Client: The site I'm looking at has an exposed proline at the start of a helix. The target is a DUF1330 domain-containing protein from Mycobacteriaceae, and the design is a 68-residue minibinder.

Target sequence: MHIVPTPQAAEAMVTAMPPGPFVMLNLYRIREVADYSANPELAPPAPVSGRELFERYAAGMESALAKVGAERVFVADAGGCFIGPPEERWDVIQFVRYPSLEAFIALMSSEQVQADLPHRFAMLEDSRVIPMAERPLA

Starting binder: MDRAKRLAEILDLFEYAASGMDPDEMEEVLEGDFPDIEDEIRAIGDPEAEEAFREVRRRVKERLDRAR

Here is the predicted structure of the unmutated complex.
């Protein structure tokens, strides 16, 4: 399960990131039922599906992204691999363009993202977050 | 100042990461990675960077204490 960066990966990203815009790849595996065991004080009175919680989370993030000049540039529902391990599944794939590393750090440090983290951890079974250098199309 | 800015950015991402760590992982970061960053910040001698470091460490320590 990978839902936060390691210290080593965080340092590597800050050290290696060139100036200017980049795109963040997000792969999400979403729980059937949200799991608030790590934050029981925030648990809803009845179980909520992970997908329902994800849709609320994603809708709330639009304004936070806009505040730092970021935008979601691709979103897709997905599933199992055509080529890959038969058990591997990613439910949502998302690309977010950030104008700079500073914008990304500002988002991660914002009050809105910080307040949303317990809900993000409740809905995600696994994730990948990969910074990418966008290439021009030939 | 690029070095102080880079260390501050690394610290912010460490705090973000700590929000999803278990208590043992948070303790390892507080005892290992944070002292290393503290040494670099002291070498710079910037009082604002030193205060920012202490604030991040305090918040991560509070998170650890709540999780135990």

How does the binder meet that proline?

Consultant: The target's Pro7 lies against binder Phe14, Met21 and Asp33. The binder's first helix also covers a largely nonpolar surface including target Pro5, Ala10, Val14, Ile105, Met108, Leu117 and Phe121, bordered by the acidic Glu11 and Glu102. All structures here are computed, so every effect on binding is a prediction, not a measurement. Each candidate is compared with the parent sequence, the best binder design up to that point.

Client: What happens with Asp12Gln, Phe14Ala, Tyr16Met and Met21Arg together?

Consultant: That candidate is a far poorer predicted binder, with no reliable placement on the target. In the parent sequence, Asp12 touches target Ile105, Phe14 and Met21 meet target Pro7, and Tyr16 reaches target Pro5, Met108 and Leu117. Removing both rings and putting a charge beside the proline may undermine the nonpolar contact, but the edits can't be judged separately.

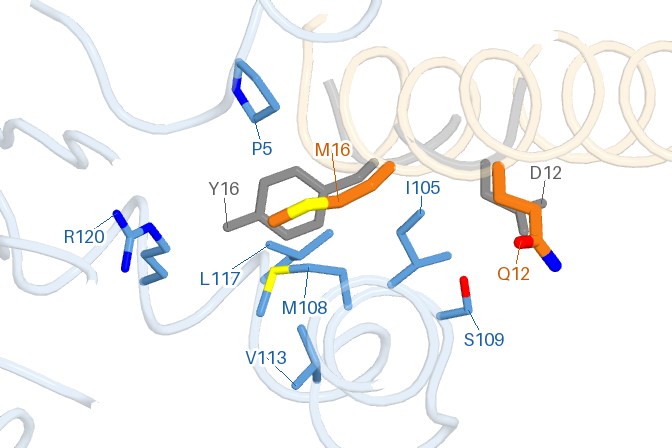
Tyr16Met and Asp12Gln are shown with target Pro5, Ile105, Met108 and Leu117, with old side chains gray, new ones orange and target residues blue. Here and below, any dashes link polar atoms that lie close in one sampled model; the text counts only contacts that most of the models share.

Client: And Phe14Trp alone?

Consultant: It gives a much poorer predicted binder. Phe14 rests against target Pro7 and Ala10, whereas the tryptophan version finds no dependable binding position. The larger ring may be hard to accommodate in this sequence.

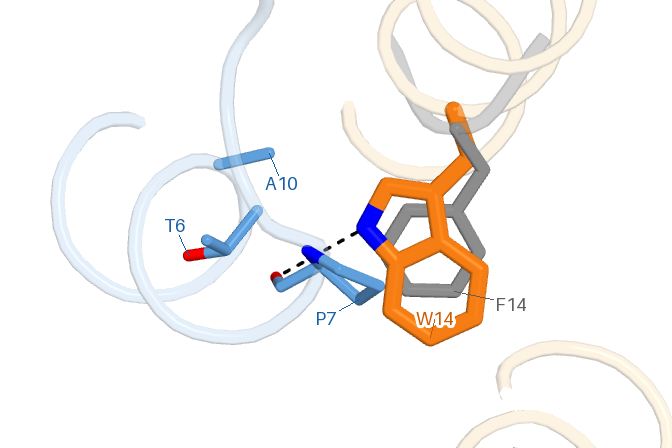
Phe14Trp is shown with target Thr6, Pro7 and Ala10.

Client: What about Lys5Ala, Phe14Tyr, Met21Phe and Arg63Gln?

Consultant: This is a far poorer predicted binder, and its docking is uncertain. Alanine cannot keep Lys5's salt bridge to target Glu102, and two side chains around target Pro7 change at once. Arg63 only grazes target Gln114, so it has less to lose, though no edit is isolated.

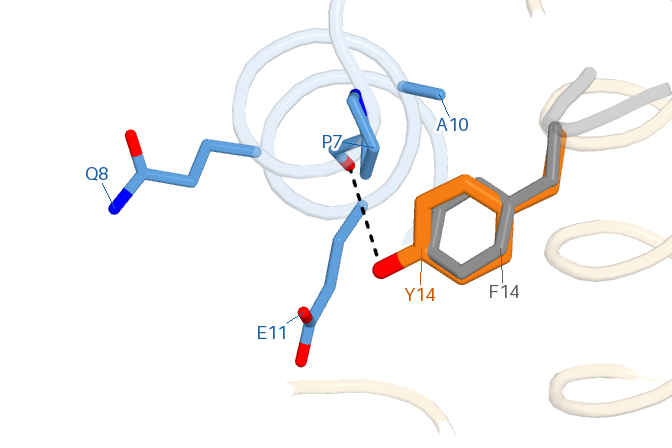
Phe14Tyr is shown with target Pro7, Gln8, Ala10 and Glu11.

Client: How do Arg6Trp, Phe14Ile, Ser19Val and Met21Ile fare?

Consultant: They make a much poorer predicted binder, with no trustworthy arrangement of the complex. The original Arg6 touches target Val14, Ser19 touches target Phe121, and Phe14 and Met21 contact target Pro7. Isoleucine and valine branch close to the backbone, so they may fit these spots badly despite being hydrophobic.

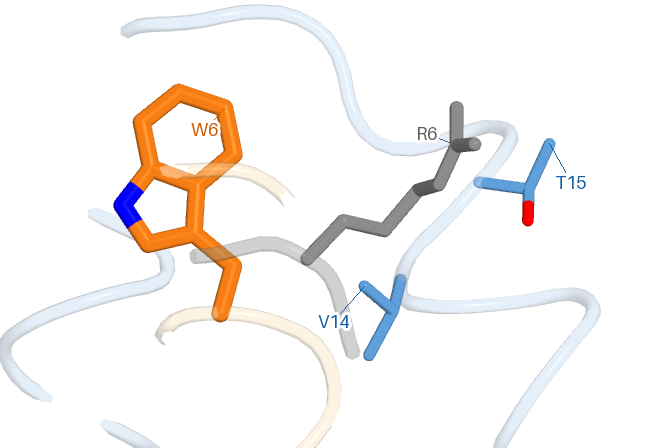
Arg6Trp is shown with target Val14 and Thr15, with the variant overlaid on the earlier design's pose.

Client: Suppose the only edit is Asp12Trp.

Consultant: The result is a poorer predicted binder. Tryptophan keeps the aspartate's contact with target Ile105 and adds target Ser109, while binder Glu9 reaches target Leu101. However, binder Asp33 loses target Pro7. The bulky ring may shift the binder, gaining contact on one side at the other's expense.

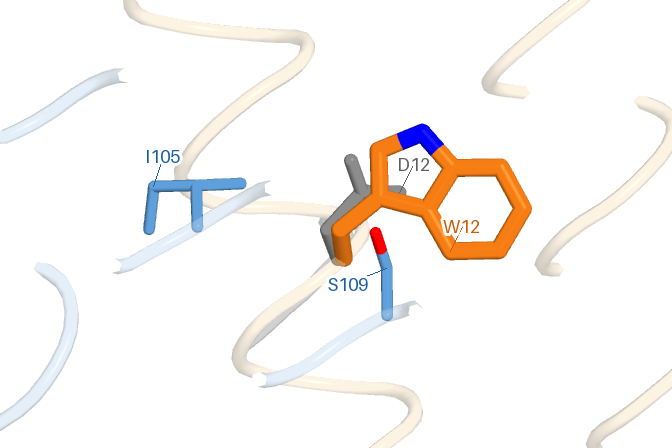
Asp12Trp is shown with target Ile105 and Ser109.

Client: What do Lys5Tyr, Tyr16Lys and Asp33His do?

Consultant: That candidate is a far poorer predicted binder and has no well-defined place on the target. It gives up the Lys5 salt bridge to target Glu102, alters a contact with target Pro7, and puts a charge where Tyr16 meets target Pro5, Met108 and Leu117. Burying lysine there would be costly, although the other edits may contribute.

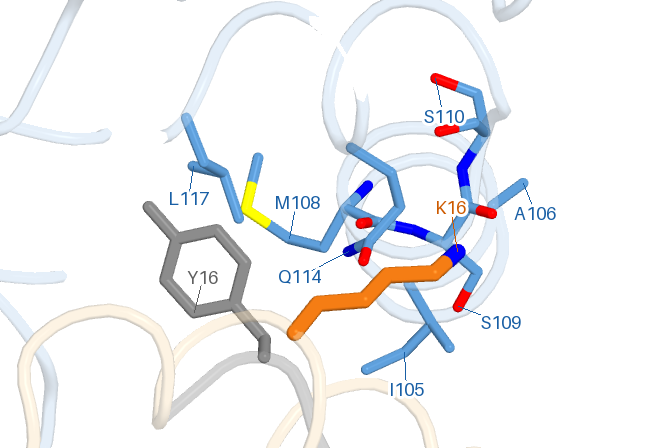
Tyr16Lys is shown with target Ile105, Met108 and Leu117, with the variant overlaid on the earlier design's pose.

Client: How about Glu9Gln?

Consultant: It is a better predicted binder and becomes the parent sequence. Glu9 lies against target Val14 and Ile105, but its negative charge is close to target Glu102. Glutamine has nearly the same shape and keeps both contacts without the charge, so relief of repulsion is the likely explanation.

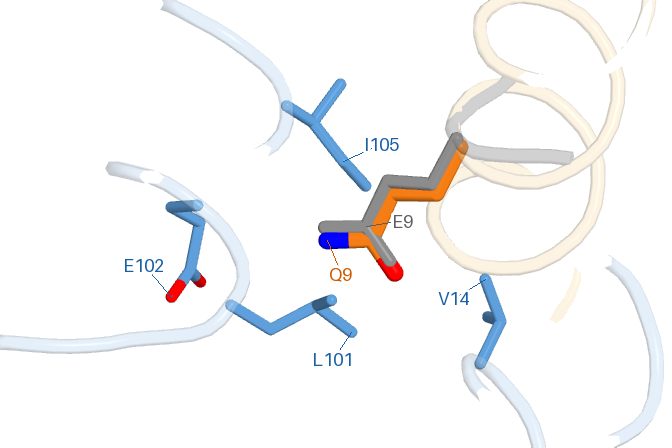
Glu9Gln is shown with target Val14, Leu101, Glu102 and Ile105.

Client: On that parent sequence, what about Ile10Thr, Phe14Trp and Asp33Tyr?

Consultant: Together they yield a much poorer predicted binder, whose position is unresolved. Ile10 normally covers target Glu11 and Val14, and threonine offers less nonpolar surface for that job. The other edits both add bulk beside target Pro7 and might crowd it.

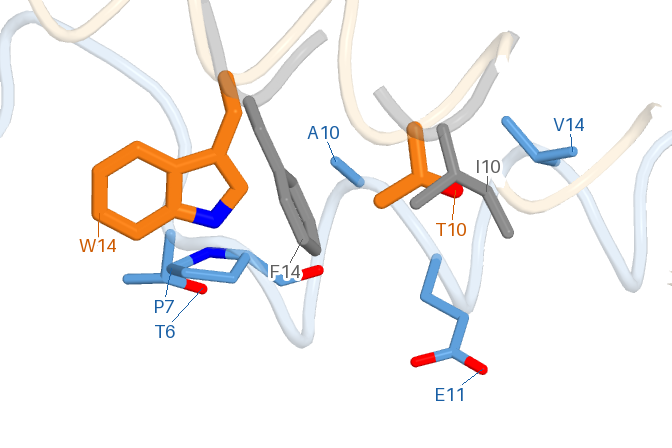
Ile10Thr and Phe14Trp are shown with target Pro7, Ala10, Glu11 and Val14.

Client: And Phe14Trp by itself, now that Gln9 is present?

Consultant: Again it is a far poorer predicted binder. Phenylalanine's fit against target Pro7 and Ala10 gives way to an uncertain complex, so Gln9 is not enough to make tryptophan acceptable.

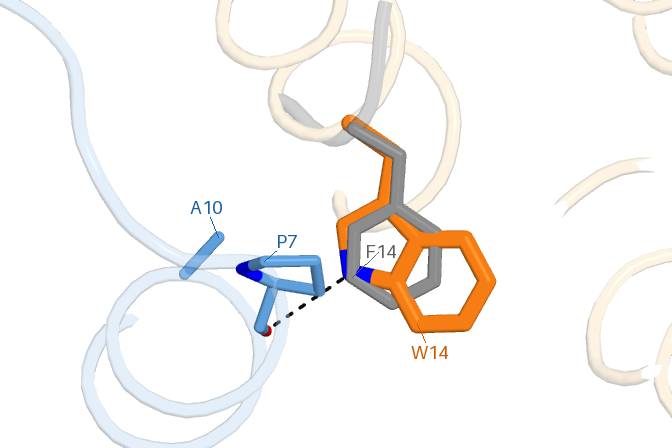
Phe14Trp is shown with target Pro7 and Ala10.

Client: What comes of Leu13Ala, Ala17Glu and Arg63Asp?

Consultant: A much poorer predicted binder, which cannot be placed with confidence. Leu13 spans target Ala10 and Ile105, so alanine could leave a cavity. Glutamate brings bulk and charge to Ala17's spot against target Pro5. Arg63 has no consistent target contact in this parent sequence, making the other edits likelier causes.

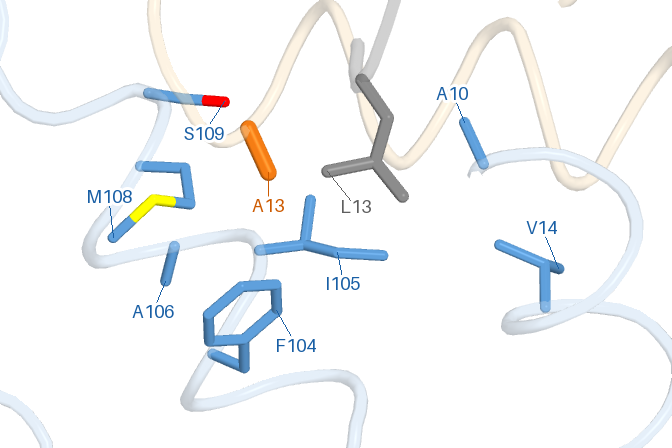
Leu13Ala is shown with target Ala10, Val14, Ile105 and Met108, with the variant overlaid on the earlier design's pose.

Client: What about Lys5Arg, Val29Met and Ile44Val?

Consultant: This candidate is a better predicted binder, and all three edits enter the parent sequence. Arg5 only brushes target Glu102, where lysine forms a salt bridge. Met29 touches target Pro7, as valine does, and position 44 has no lasting target contact either way. Binder Asp33 gains a hydrogen bond to target Gln8, but binder Glu40 comes near the like-charged target Glu11. These mixed changes don't clearly explain the gain.

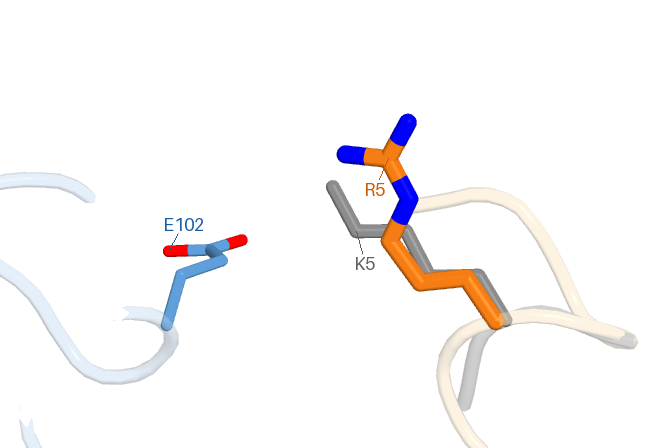
Lys5Arg is shown with target Glu102.

Client: What does Asp12Leu do?

Consultant: It is about as good a predicted binder, and the parent sequence keeps Asp12. Leucine retains target Ile105 and adds target Ser109, while binder Leu13 picks up target Met108. As with tryptophan here, more contact brings no advantage, suggesting this position has little to gain from hydrophobic bulk.

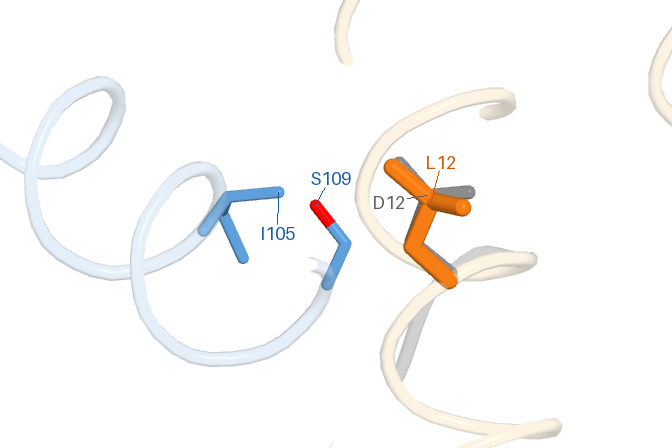
Asp12Leu is shown with target Ile105 and Ser109.

Client: And Arg5Leu, Ile10Tyr and Ala17Gln?

Consultant: These produce a far poorer predicted binder with no convincing docking. Leucine removes the positive charge near target Glu102. Tyrosine needs more room than Ile10 against target Glu11 and Val14, as does glutamine in Ala17's place against target Pro5. Crowding is plausible, but its source is unclear.

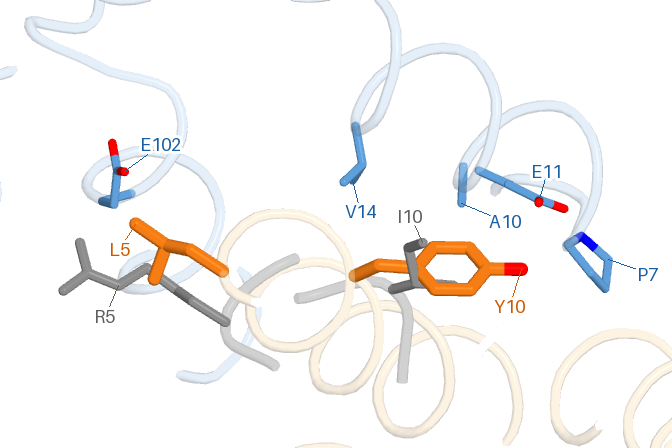
Ile10Tyr and Arg5Leu are shown with target Pro7, Glu11, Val14 and Glu102.

Client: How does the combination of Arg5Tyr, Arg6Leu and Asp12Asn do?

Consultant: It is a much poorer predicted binder. Tyr5 lies against target Glu102 and hydrogen-bonds to it, where arginine makes only light contact. Leu6 keeps target Val14, and Asn12 keeps target Ile105. The contacts don't account for the drop, though losing both arginines near an acidic border might matter.

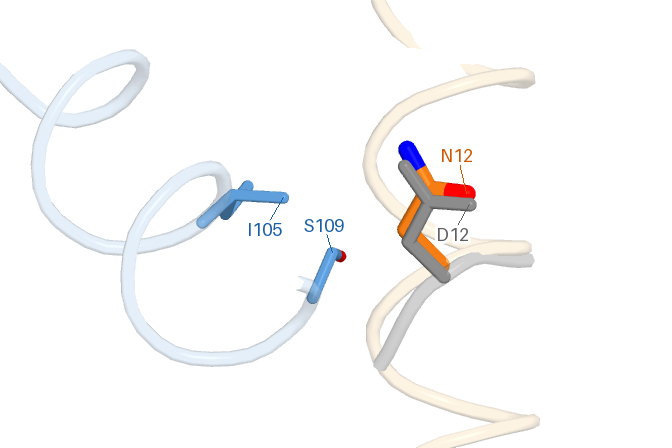
Asp12Asn is shown with target Ile105 and Ser109.

Client: What about Ala17Leu alone?

Consultant: That makes a far poorer predicted binder. Alanine touches target Pro5; leucine reaches target Pro7 too, but binder Ser19 loses target Phe121. The larger side chain probably wedges this end of the helix away. A need for something small would also fit the candidates with glutamate or glutamine here.

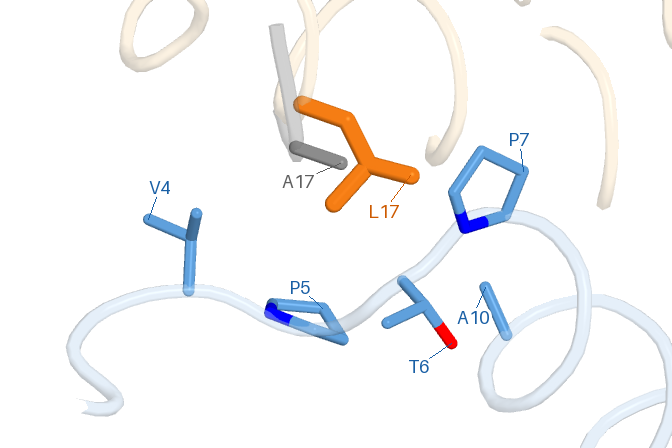
Ala17Leu is shown with target Val4, Pro5, Pro7 and Ala10.

Client: And Arg6Lys, Phe14Trp, Asp36Arg and Phe53Tyr?

Consultant: This is a better predicted binder, and all four edits are kept. Lys6 preserves the contact with target Val14. Trp14 rests on target Pro7, like the phenylalanine, and adds a hydrogen bond to its backbone. Arg36 forms a salt bridge with target Glu11, where aspartate has no stable contact, and position 53 stays clear of the interface. Since Phe14Trp alone does badly in earlier parent sequences, its fit apparently depends on context. The new salt bridge may help hold it in place, but no edit can take sole credit.

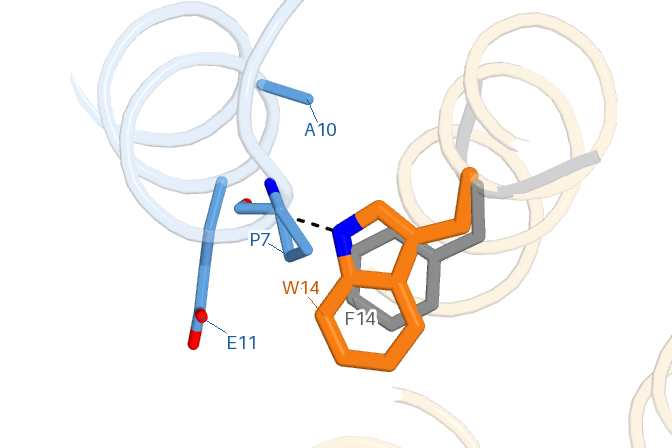
Phe14Trp is shown with target Pro7, Ala10 and Glu11.

Client: Which design comes out best overall?

Consultant: That one. It is a far better predicted binder than the starting design, with a confidently modelled interface. It carries Lys5Arg, Arg6Lys, Glu9Gln, Phe14Trp, Val29Met, Asp36Arg, Ile44Val and Phe53Tyr.

Final binder: MDRARKLAQILDLWEYAASGMDPDEMEEMLEGDFPRIEDEIRAVGDPEAEEAYREVRRRVKERLDRAR

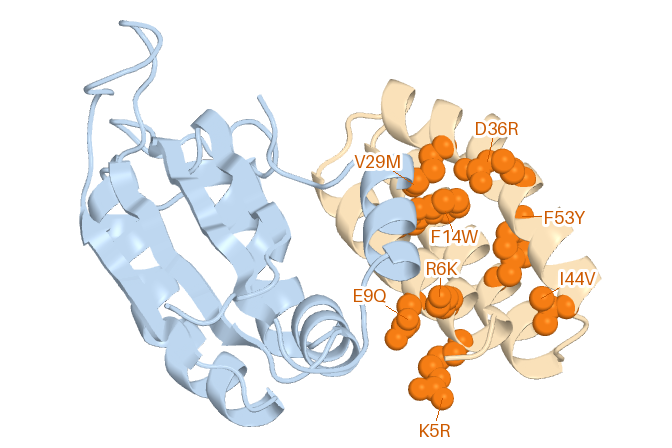
The whole final complex is shown with the target pale blue, the binder pale orange and side chains that differ from the start as orange spheres.

Client: So what does this target want from a binder?

Consultant: The predictions favor a closely fitted nonpolar face on the first helix. Binder Ile10 covers target Val14, Leu13 spans target Ala10, Ile105 and Met108, and Tyr16 meets target Pro5, Met108 and Leu117, although these positions are only tested in combinations. Position 17 is best kept small against target Pro5. Target Pro7 suits an aromatic ring at binder position 14, accompanied by Met21, Met29 and Asp33, with tryptophan favored only in the final sequence's setting.

At the acidic border, the predictions favor neutral glutamine at binder position 9, the one gain traced to a single edit. They also support positive side chains at positions 5 and 36, which in the final model form salt bridges with target Glu102 and Glu11. Avoid a negative charge beside target Glu102, bulk at binder position 17, tryptophan at position 12, and the assumption that more contact means better predicted binding.